Changes to a minibinder against a Nudix hydrolase domain-containing protein

Target sequence: MNIEQYISIIEEKITDPTSGLPEEIFLLISRISPMINVDLFIKNSQNEVLLTWRQKGQVYPEGWHIPGGIIRYKEKILDRVHKVAKNELSCKISSDNEPMEINEIMLNQKNRGHFISLLFSCKLLTELPKKLKYVEGIPQIGQWKWHKICPKDIILPHRVYEKFFT

Starting binder: GYKELYDEAYPFAVAAANFFERALVNEPGKYSPKQLEGLEEAERETQRIRSIIFDTIEEAAEEAKARGEPN

Folding the sequences together gives this model.
């Protein structure tokens, strides 16, 4: 079987790439290609930054992170920005039309090792889910908190954005 | 329909958010400390009310879809 035949078999497993990819195929692509993601830099009127608690990565511990998501095949950049707000934060936001920074994030990990991060300045239009507000103790995955300064336990890939906290 | 209600409500929400940013972040010196407290409370109430409005629009759209009605 030649490479073209193997590719055809893989493509038969992809029903609609605009809706996402089967996990195994996504992970294959993540090992051989850069991925493009949006990150939502949401500030409130007290100049605090919204972070959510993320599970550990392959090479970094769990920690606070800027909410984000990978752009799907043929998806508009700003559509993913609004979908991240809806799907991860259960809220509505307004967003600048252009990213405030583009950053390459390269991690020494097998899967998901190369991102082009498009950082968007956003404002909160609606409440965040009260059930997911961090109050105290060990944070749980998906909890949110406003941060005045960049926390020491921000995930490694997002330390690069410390300069935007103040 | 749902889309029309959303398209009408969303720009109003954005305009309100821009007003609060201008007042509280960019030009706070135009206001007394008590006025700033009032504006902060108004911003929070606006966000709360917008949550109710958008949730209501989305619930109505889901109910119409469940009945097979065009939106």
């Amino acid at each position: 079987m030649n490479i073209e035949q193997y590719i055809s078999i893989i493509e038969e497993k992809i029903t609609d790439p605009t809706s996402g990819l089967p996990e195994e195929i996504f992970l294959l692509i993540s090992r051989i290609s850069p991925m493009i993601n949006v990150d939502l830099f949401i500030k409130n009127s007290q100049n605090e930054v919204l972070l959510t608690w993320r599970q550990k990565g392959q090479v970094y511990p769990e920690g606070w992170h800027i909410p984000g998501g990978i752009i799907r095949y043929k998806e508009k950049i700003l559509d993913r920005v609004h979908k991240v707000a809806k799907n991860e934060l259960s809220c509505k936001i307004s967003s600048d039309n252009e990213p405030m920074e583009i950053n390459e994030i390269m991690l020494n990990q097998k899967n998901r090792g190369h991102f082009i991060s498009l950082l968007f300045s956003c404002k909160l239009l609606t409440e965040l889910p009260k059930k997911l507000k961090y109050v105290e103790g060990i944070p749980q995955i998906g909890q949110w908190k406003w941060h005045k300064i960049c926390p020491k336990d921000i995930i490694l890939p997002h330390r690069v954005y410390e300069k935007f906290f103040t | 329909g749902y889309k029309e209600l959303y398209d009408e409500a969303y720009p109003f929400a954005v305009a309100a958010a821009n007003f609060f940013e201008r007042a509280l972040v960019n030009e706070p010196g135009k206001y007394s400390p008590k006025q700033l407290e009032g504006l902060e409370e108004a911003e929070r109430e606006t966000q709360r009310i917008r949550s109710i409005i958008f949730d209501t629009i989305e619930e109505a759209a889901e109910e119409a879809k469940a009945r097979g009605e065009p939106n």

All structures and outcomes here are model predictions, and none has been tested by experiment.

Problem: The first trial gives the binder alanine in place of Glu4 and histidine in place of Gln47. Is this predicted to harm or help the complex?

Solution: Very harmful, so the starting design remains the baseline. Glu4, in helix 1, has no stable target contact, while Gln47, in helix 2, rests against target Thr126 and forms a backbone-to-backbone hydrogen bond with target Glu127. The variant has no reliably modelled position on the target, and neither change can be singled out.

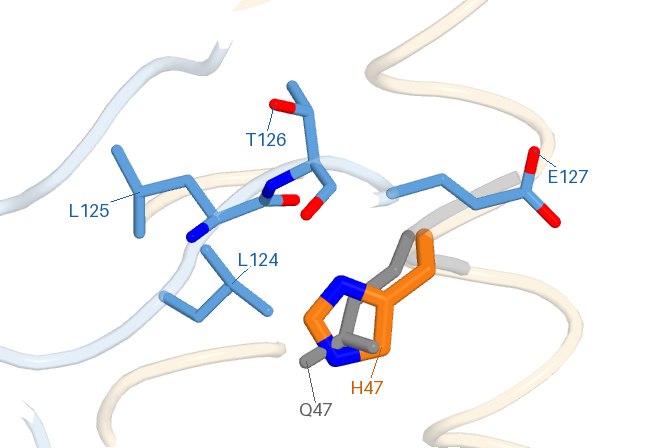
Histidine in place of Gln47, overlaid on the earlier pose near target Leu124 to Glu127, with the old side chain gray, the new orange and target residues blue. These views use one predicted model apiece and draw its polar contacts as dashes; only those that persist from model to model count as bonds in the text.

Problem: With glutamine in place of Phe20 and aspartate in place of Glu58, is the binder predicted to be poorer than the baseline?

Solution: Yes, far poorer, and the baseline stays. Phe20 only grazes target Ser45, but Glu58 forms a salt bridge with target Lys92. No dependable complex emerges. The shorter aspartate may fall short of the lysine, or losing the aromatic ring may unsettle the binder's fold.

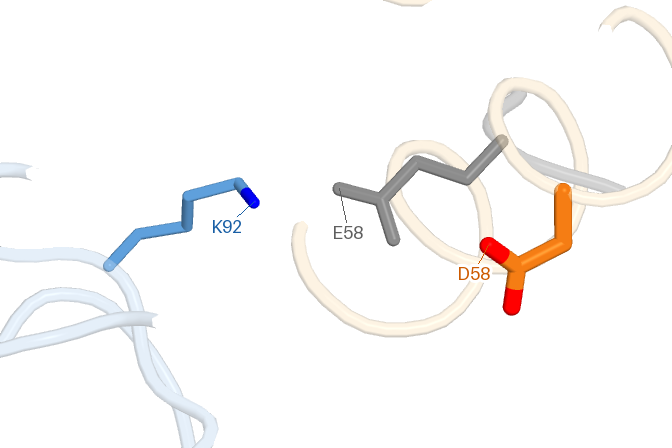
Aspartate in place of Glu58, overlaid on the earlier pose beside target Lys92.

Problem: Describe the change in predicted affinity with glutamine in place of Val14 and leucine in place of Gln47.

Solution: Predicted affinity rises, and both changes enter the baseline. Gln14 keeps valine's contact with target Ser94 but loses target Leu125. Leu47 gives up the backbone bond to target Glu127 and lies along target Leu124, Leu125 and Thr126, a stretch that plausibly suits its nonpolar side chain. Binder Ala17 also gains contact with target Lys123, and binder Arg50 meets target Leu125 and hydrogen bonds to its backbone.

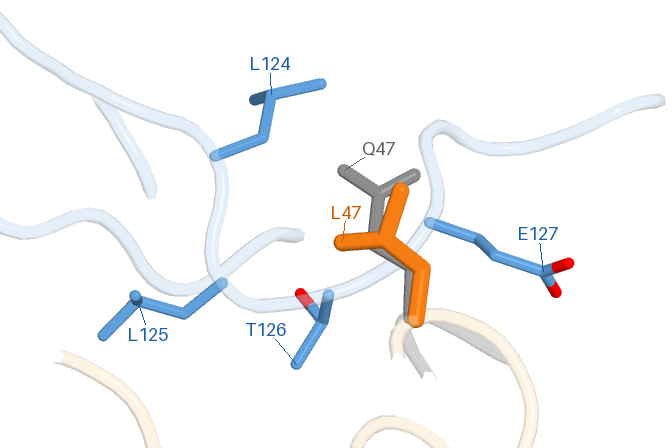
Leucine in place of Gln47, beside target Leu124 to Glu127.

Problem: Are arginine in place of Gln14 and histidine in place of Phe20 predicted to harm or help the complex?

Solution: They harm it greatly and are dropped. In the baseline, Gln14 sits against target Ser94 and Phe20 brushes target Ser45; the variant cannot be placed with confidence. Arginine may be too long or too positive here, but this is also a second setback involving Phe20.

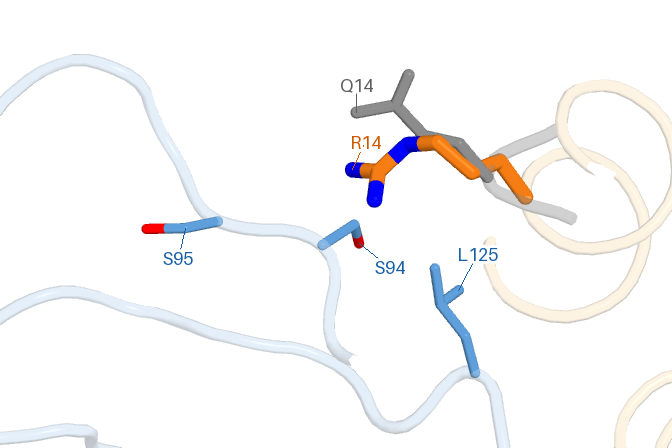
Arginine in place of Gln14, overlaid on the earlier pose near target Ser94, Ser95 and Leu125.

Problem: Do histidine in place of Asn18 and proline in place of Leu47 make a poorer predicted binder?

Solution: Yes, much poorer, and neither is kept. Asn18 now hardly reaches target Lys123, whereas Leu47 covers target Leu124 to Thr126. The variant's placement is uncertain. Proline, which lacks a backbone NH and tends to kink helices, is the likelier cause.

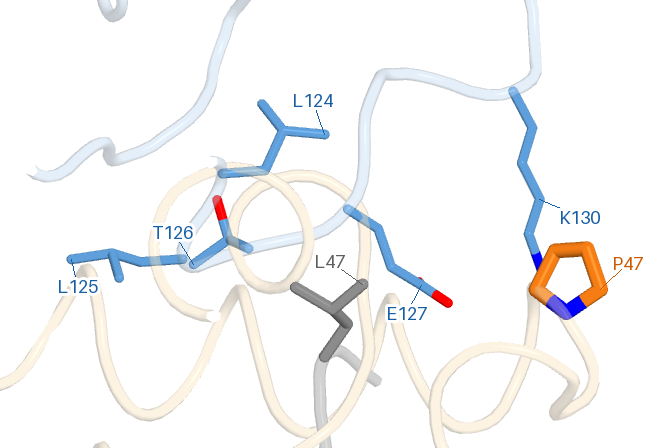
Proline in place of Leu47, overlaid on the earlier pose near target Leu124 to Glu127 and Lys130.

Problem: What happens to predicted affinity with glutamine in place of Asn18 and lysine in place of Glu21?

Solution: It falls sharply, leaving the baseline unchanged. Both binder residues lie near target Lys123, with Asn18 at the fringe and Glu21 pressed against it in a salt bridge. No convincing complex is found, possibly because lysine turns that attraction into repulsion.

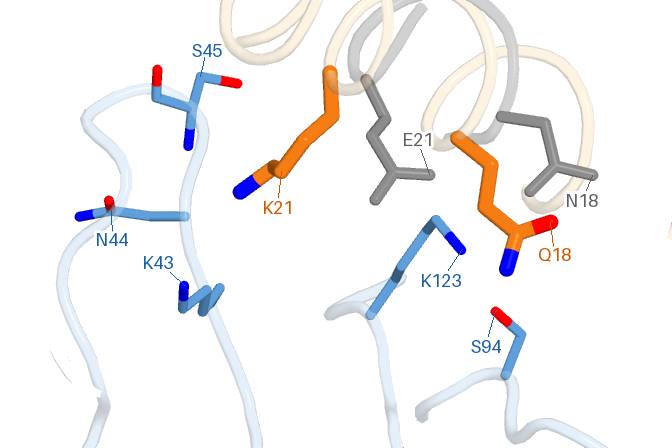
Lysine in place of Glu21 and glutamine in place of Asn18, overlaid on the earlier pose near target Ser45 and Lys123.

Problem: Are histidine in place of Ser51 and leucine in place of Phe54 expected to harm or help the complex?

Solution: They are very harmful and are discarded. Ser51 touches target Thr126 and hydrogen bonds to the backbone of target Glu127, while Phe54 lies against target Lys92. The model cannot settle on a binding position. Histidine may crowd a spot that fits serine, and leucine offers less surface than phenylalanine.

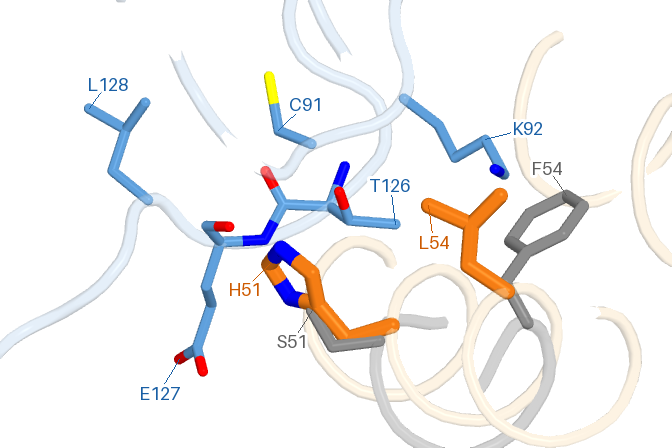
Histidine in place of Ser51 and leucine in place of Phe54, overlaid on the earlier pose near target Lys92, Thr126 and Glu127.

Problem: With histidine in place of Leu47 and asparagine in place of Arg50, is the binder predicted to be poorer than the baseline?

Solution: No, it is far better and becomes the baseline. His47 keeps leucine's contacts, reaches target Glu127 and adds a hydrogen bond to the backbone of target Leu124. Asn50 retains arginine's bond to the backbone of target Leu125, though not its packing. Binder Gln14 switches from packing against target Ser94 to hydrogen bonding with it, and binder Tyr6 slips from target Lys92.

A ring that both covers this loop and bonds to it may explain the gain. Yet His47 also appears in the first trial, so its value may depend on its neighbors, or Ala4 may have caused that setback.

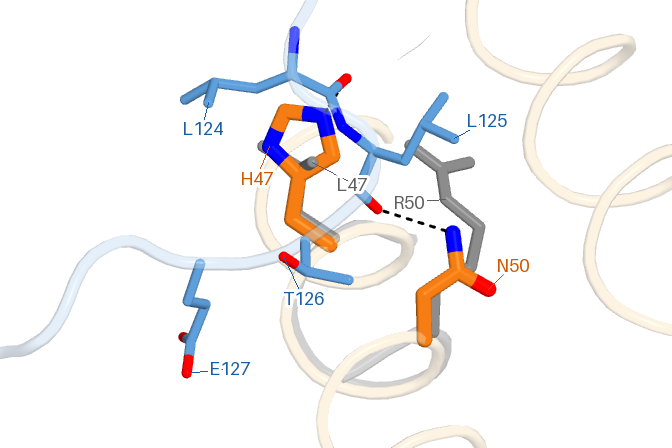
Histidine in place of Leu47 and asparagine in place of Arg50, beside target Leu124 to Glu127.

Problem: Describe the change in predicted affinity with isoleucine in place of Val25 and glutamine in place of Glu40.

Solution: Predicted affinity holds about steady, and the baseline is retained. Ile25 meets target Ser45 as valine does, and Gln40, like glutamate, only skims target Gln46. These peripheral positions seem to tolerate similar side chains.

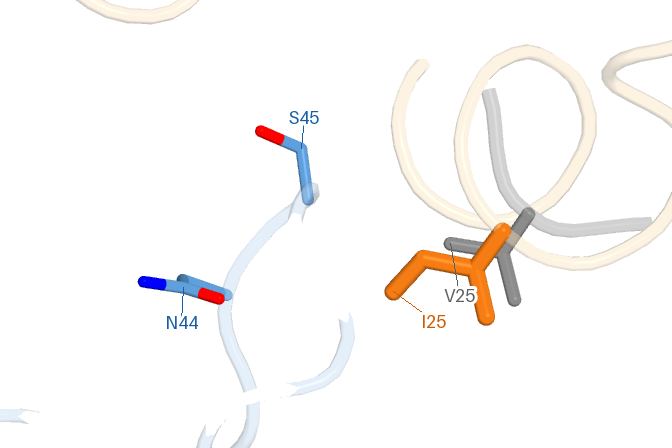
Isoleucine in place of Val25, beside target Asn44 and Ser45.

Problem: Are valine in place of Gln14 and glutamine in place of Ala17 predicted to harm or help the complex?

Solution: They help, and both are carried forward. The restored Val14 trades a hydrogen bond with target Ser94 for packing against it. Gln17 keeps alanine's contact with target Lys123 and extends to target Leu125, while binder His47 loses touch with target Glu127. Glutamine's reach may fill a gap, though the trial does not separate the changes.

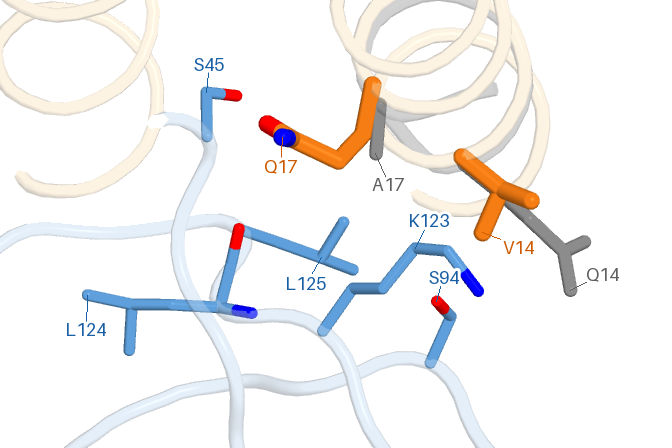
Glutamine in place of Ala17 and valine in place of Gln14, near target Ser94, Lys123 and Leu125.

Problem: Do glutamine in place of His47 and phenylalanine in place of Asn50 make a poorer predicted binder?

Solution: Yes, a poorer one, so the baseline stands. Gln47 preserves the hydrogen bond to the backbone of target Leu124 but no longer packs against that residue. Phe50 cannot make asparagine's bond to target Leu125 and only brushes it and Thr126. These losses appear to outweigh a new contact between binder Phe54 and target Thr126.

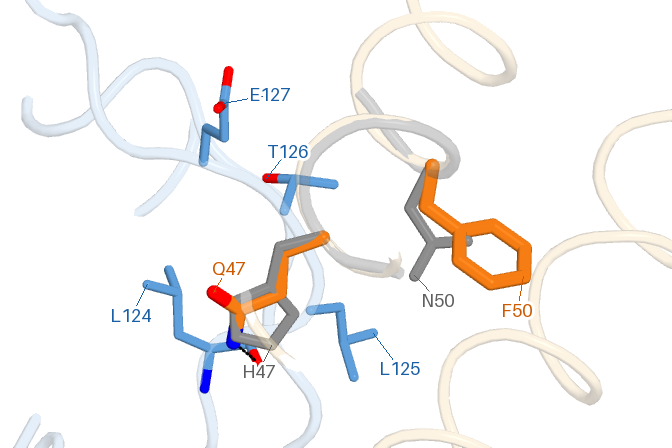
Glutamine in place of His47 and phenylalanine in place of Asn50, beside target Leu124 to Glu127.

Problem: How does predicted affinity respond to arginine in place of Tyr10 and tyrosine in place of Leu24?

Solution: It drops steeply, and the pair is rejected. Tyr10 hydrogen bonds to the backbone of target Ile93 and leans on target Leu125, while Leu24 touches target Ser45. The variant has no trustworthy binding position. Flexible, charged arginine may replace the ring poorly, or Tyr24 may be too bulky.

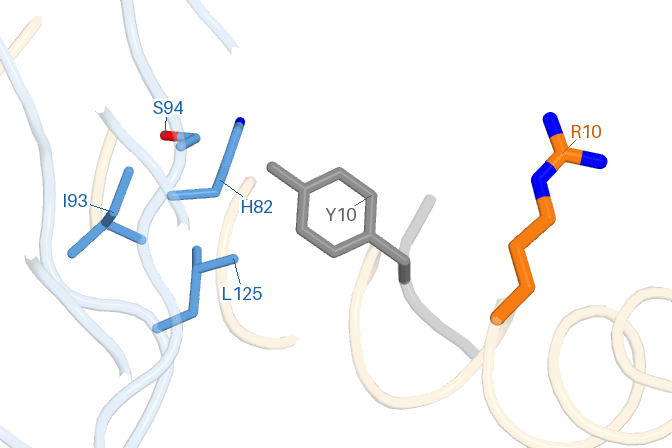
Arginine in place of Tyr10, overlaid on the earlier pose near target His82, Ile93, Ser94 and Leu125.

Problem: Are lysine in place of Glu21 and leucine in place of Glu43 expected to harm or help the complex?

Solution: They do great harm and are not adopted. Lysine cannot form Glu21's salt bridge with target Lys123, nor leucine Glu43's hydrogen bond with target Ser45, and no reliable complex results. Lys21 has now fared badly twice, so leucine's own effect is unclear.

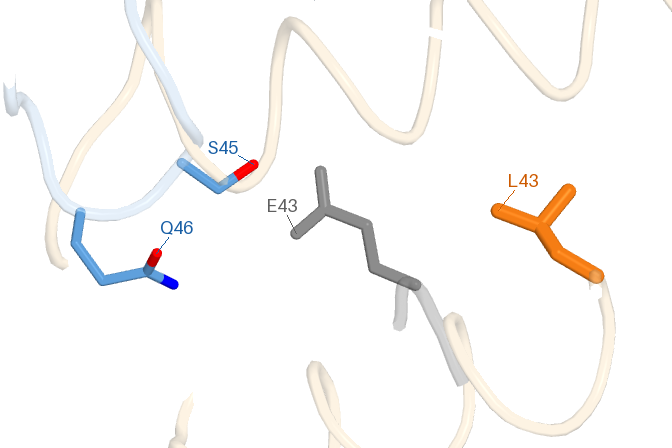
Leucine in place of Glu43, overlaid on the earlier pose near target Ser45 and Gln46.

Problem: With serine in place of Tyr6 and glutamate in place of Ala13, is the binder predicted to be poorer than the baseline?

Solution: Yes, far poorer, and the baseline holds. Tyr6 has only a faint contact with target Lys92, but Ala13 sits against target Leu125. The variant's position is left in doubt, perhaps because a larger, charged side chain fits badly against leucine.

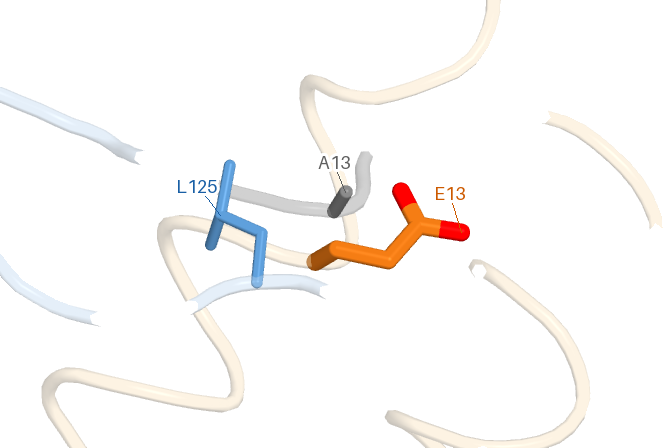
Glutamate in place of Ala13, beside target Leu125.

Problem: Describe the change in predicted affinity with asparagine in place of Gln17 and tyrosine in place of Arg48.

Solution: Predicted affinity falls, and neither change stays. The shorter Asn17 keeps target Leu125 but loses target Lys123, although binder Val14 regains target Leu125. Tyr48 touches target Glu127 as arginine does, without the complementary charge. Either the lost reach or the lost charge could be responsible.

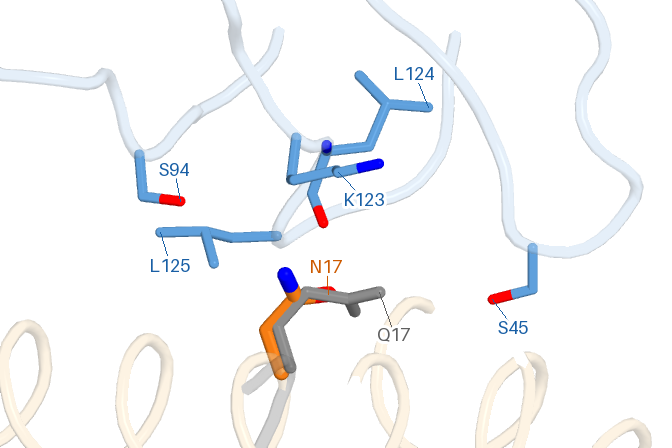
Asparagine in place of Gln17, near target Lys123, Leu124 and Leu125.

Problem: Are asparagine in place of Tyr10 and glutamine in place of Glu21 predicted to harm or help the complex?

Solution: They harm it and are set aside. Asn10 loses tyrosine's bond to the backbone of target Ile93 and scarcely reaches target Leu125. Gln21 still lies against target Lys123 but, being neutral, forms no salt bridge. Both losses probably contribute.

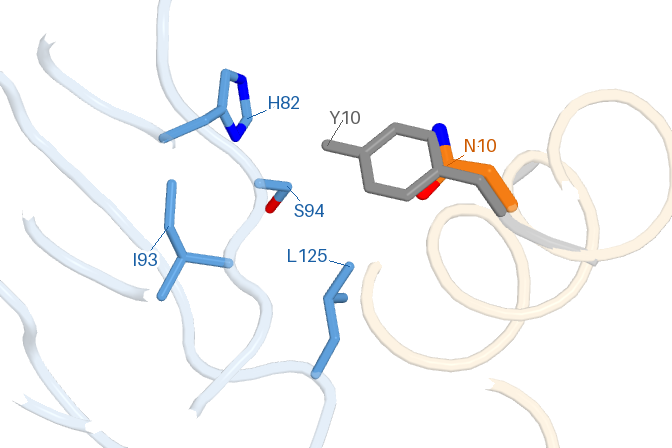
Asparagine in place of Tyr10, near target His82, Ile93, Ser94 and Leu125.

The best design comes from the tenth trial and carries glutamine in place of Ala17, histidine in place of Gln47 and asparagine in place of Arg50. It is predicted to bind far better than the start, with a confidently modelled interface.

Final binder: GYKELYDEAYPFAVAAQNFFERALVNEPGKYSPKQLEGLEEAERETHRINSIIFDTIEEAAEEAKARGEPN

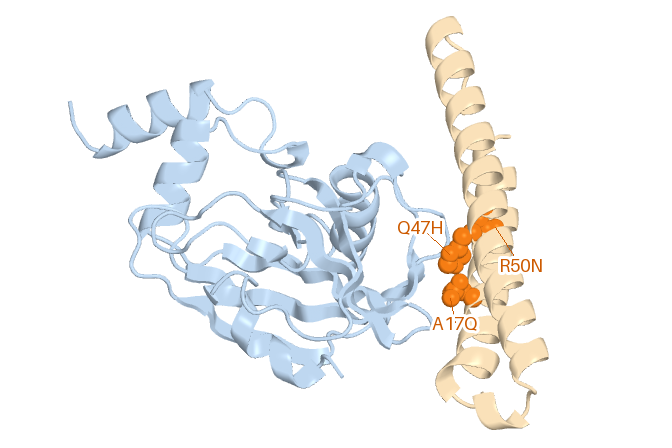
The final complex, with the target pale blue, the binder pale orange and side chains that differ from the start as orange spheres.

The predictions favor a binder that covers the target from Lys123 to Glu127 and hydrogen bonds to its exposed backbone. On helix 2, that means a polar ring at binder position 47 and small hydrogen-bonding side chains at 50 and 51. On helix 1, it means tyrosine at 10 to reach target Ile93, compact nonpolar residues at 13 and 14, and glutamine's length at 17. Binder Glu21 and Glu58 pair with target Lys123 and Lys92, supported by binder Glu43, Arg48 and Phe54.

Since changes come in pairs, individual effects remain inferences. The predictions argue against reversing or removing the charge at binder position 21, putting proline in helix 2, adding bulk at 13 or 51, and giving up the aromatic rings at 10 and 20.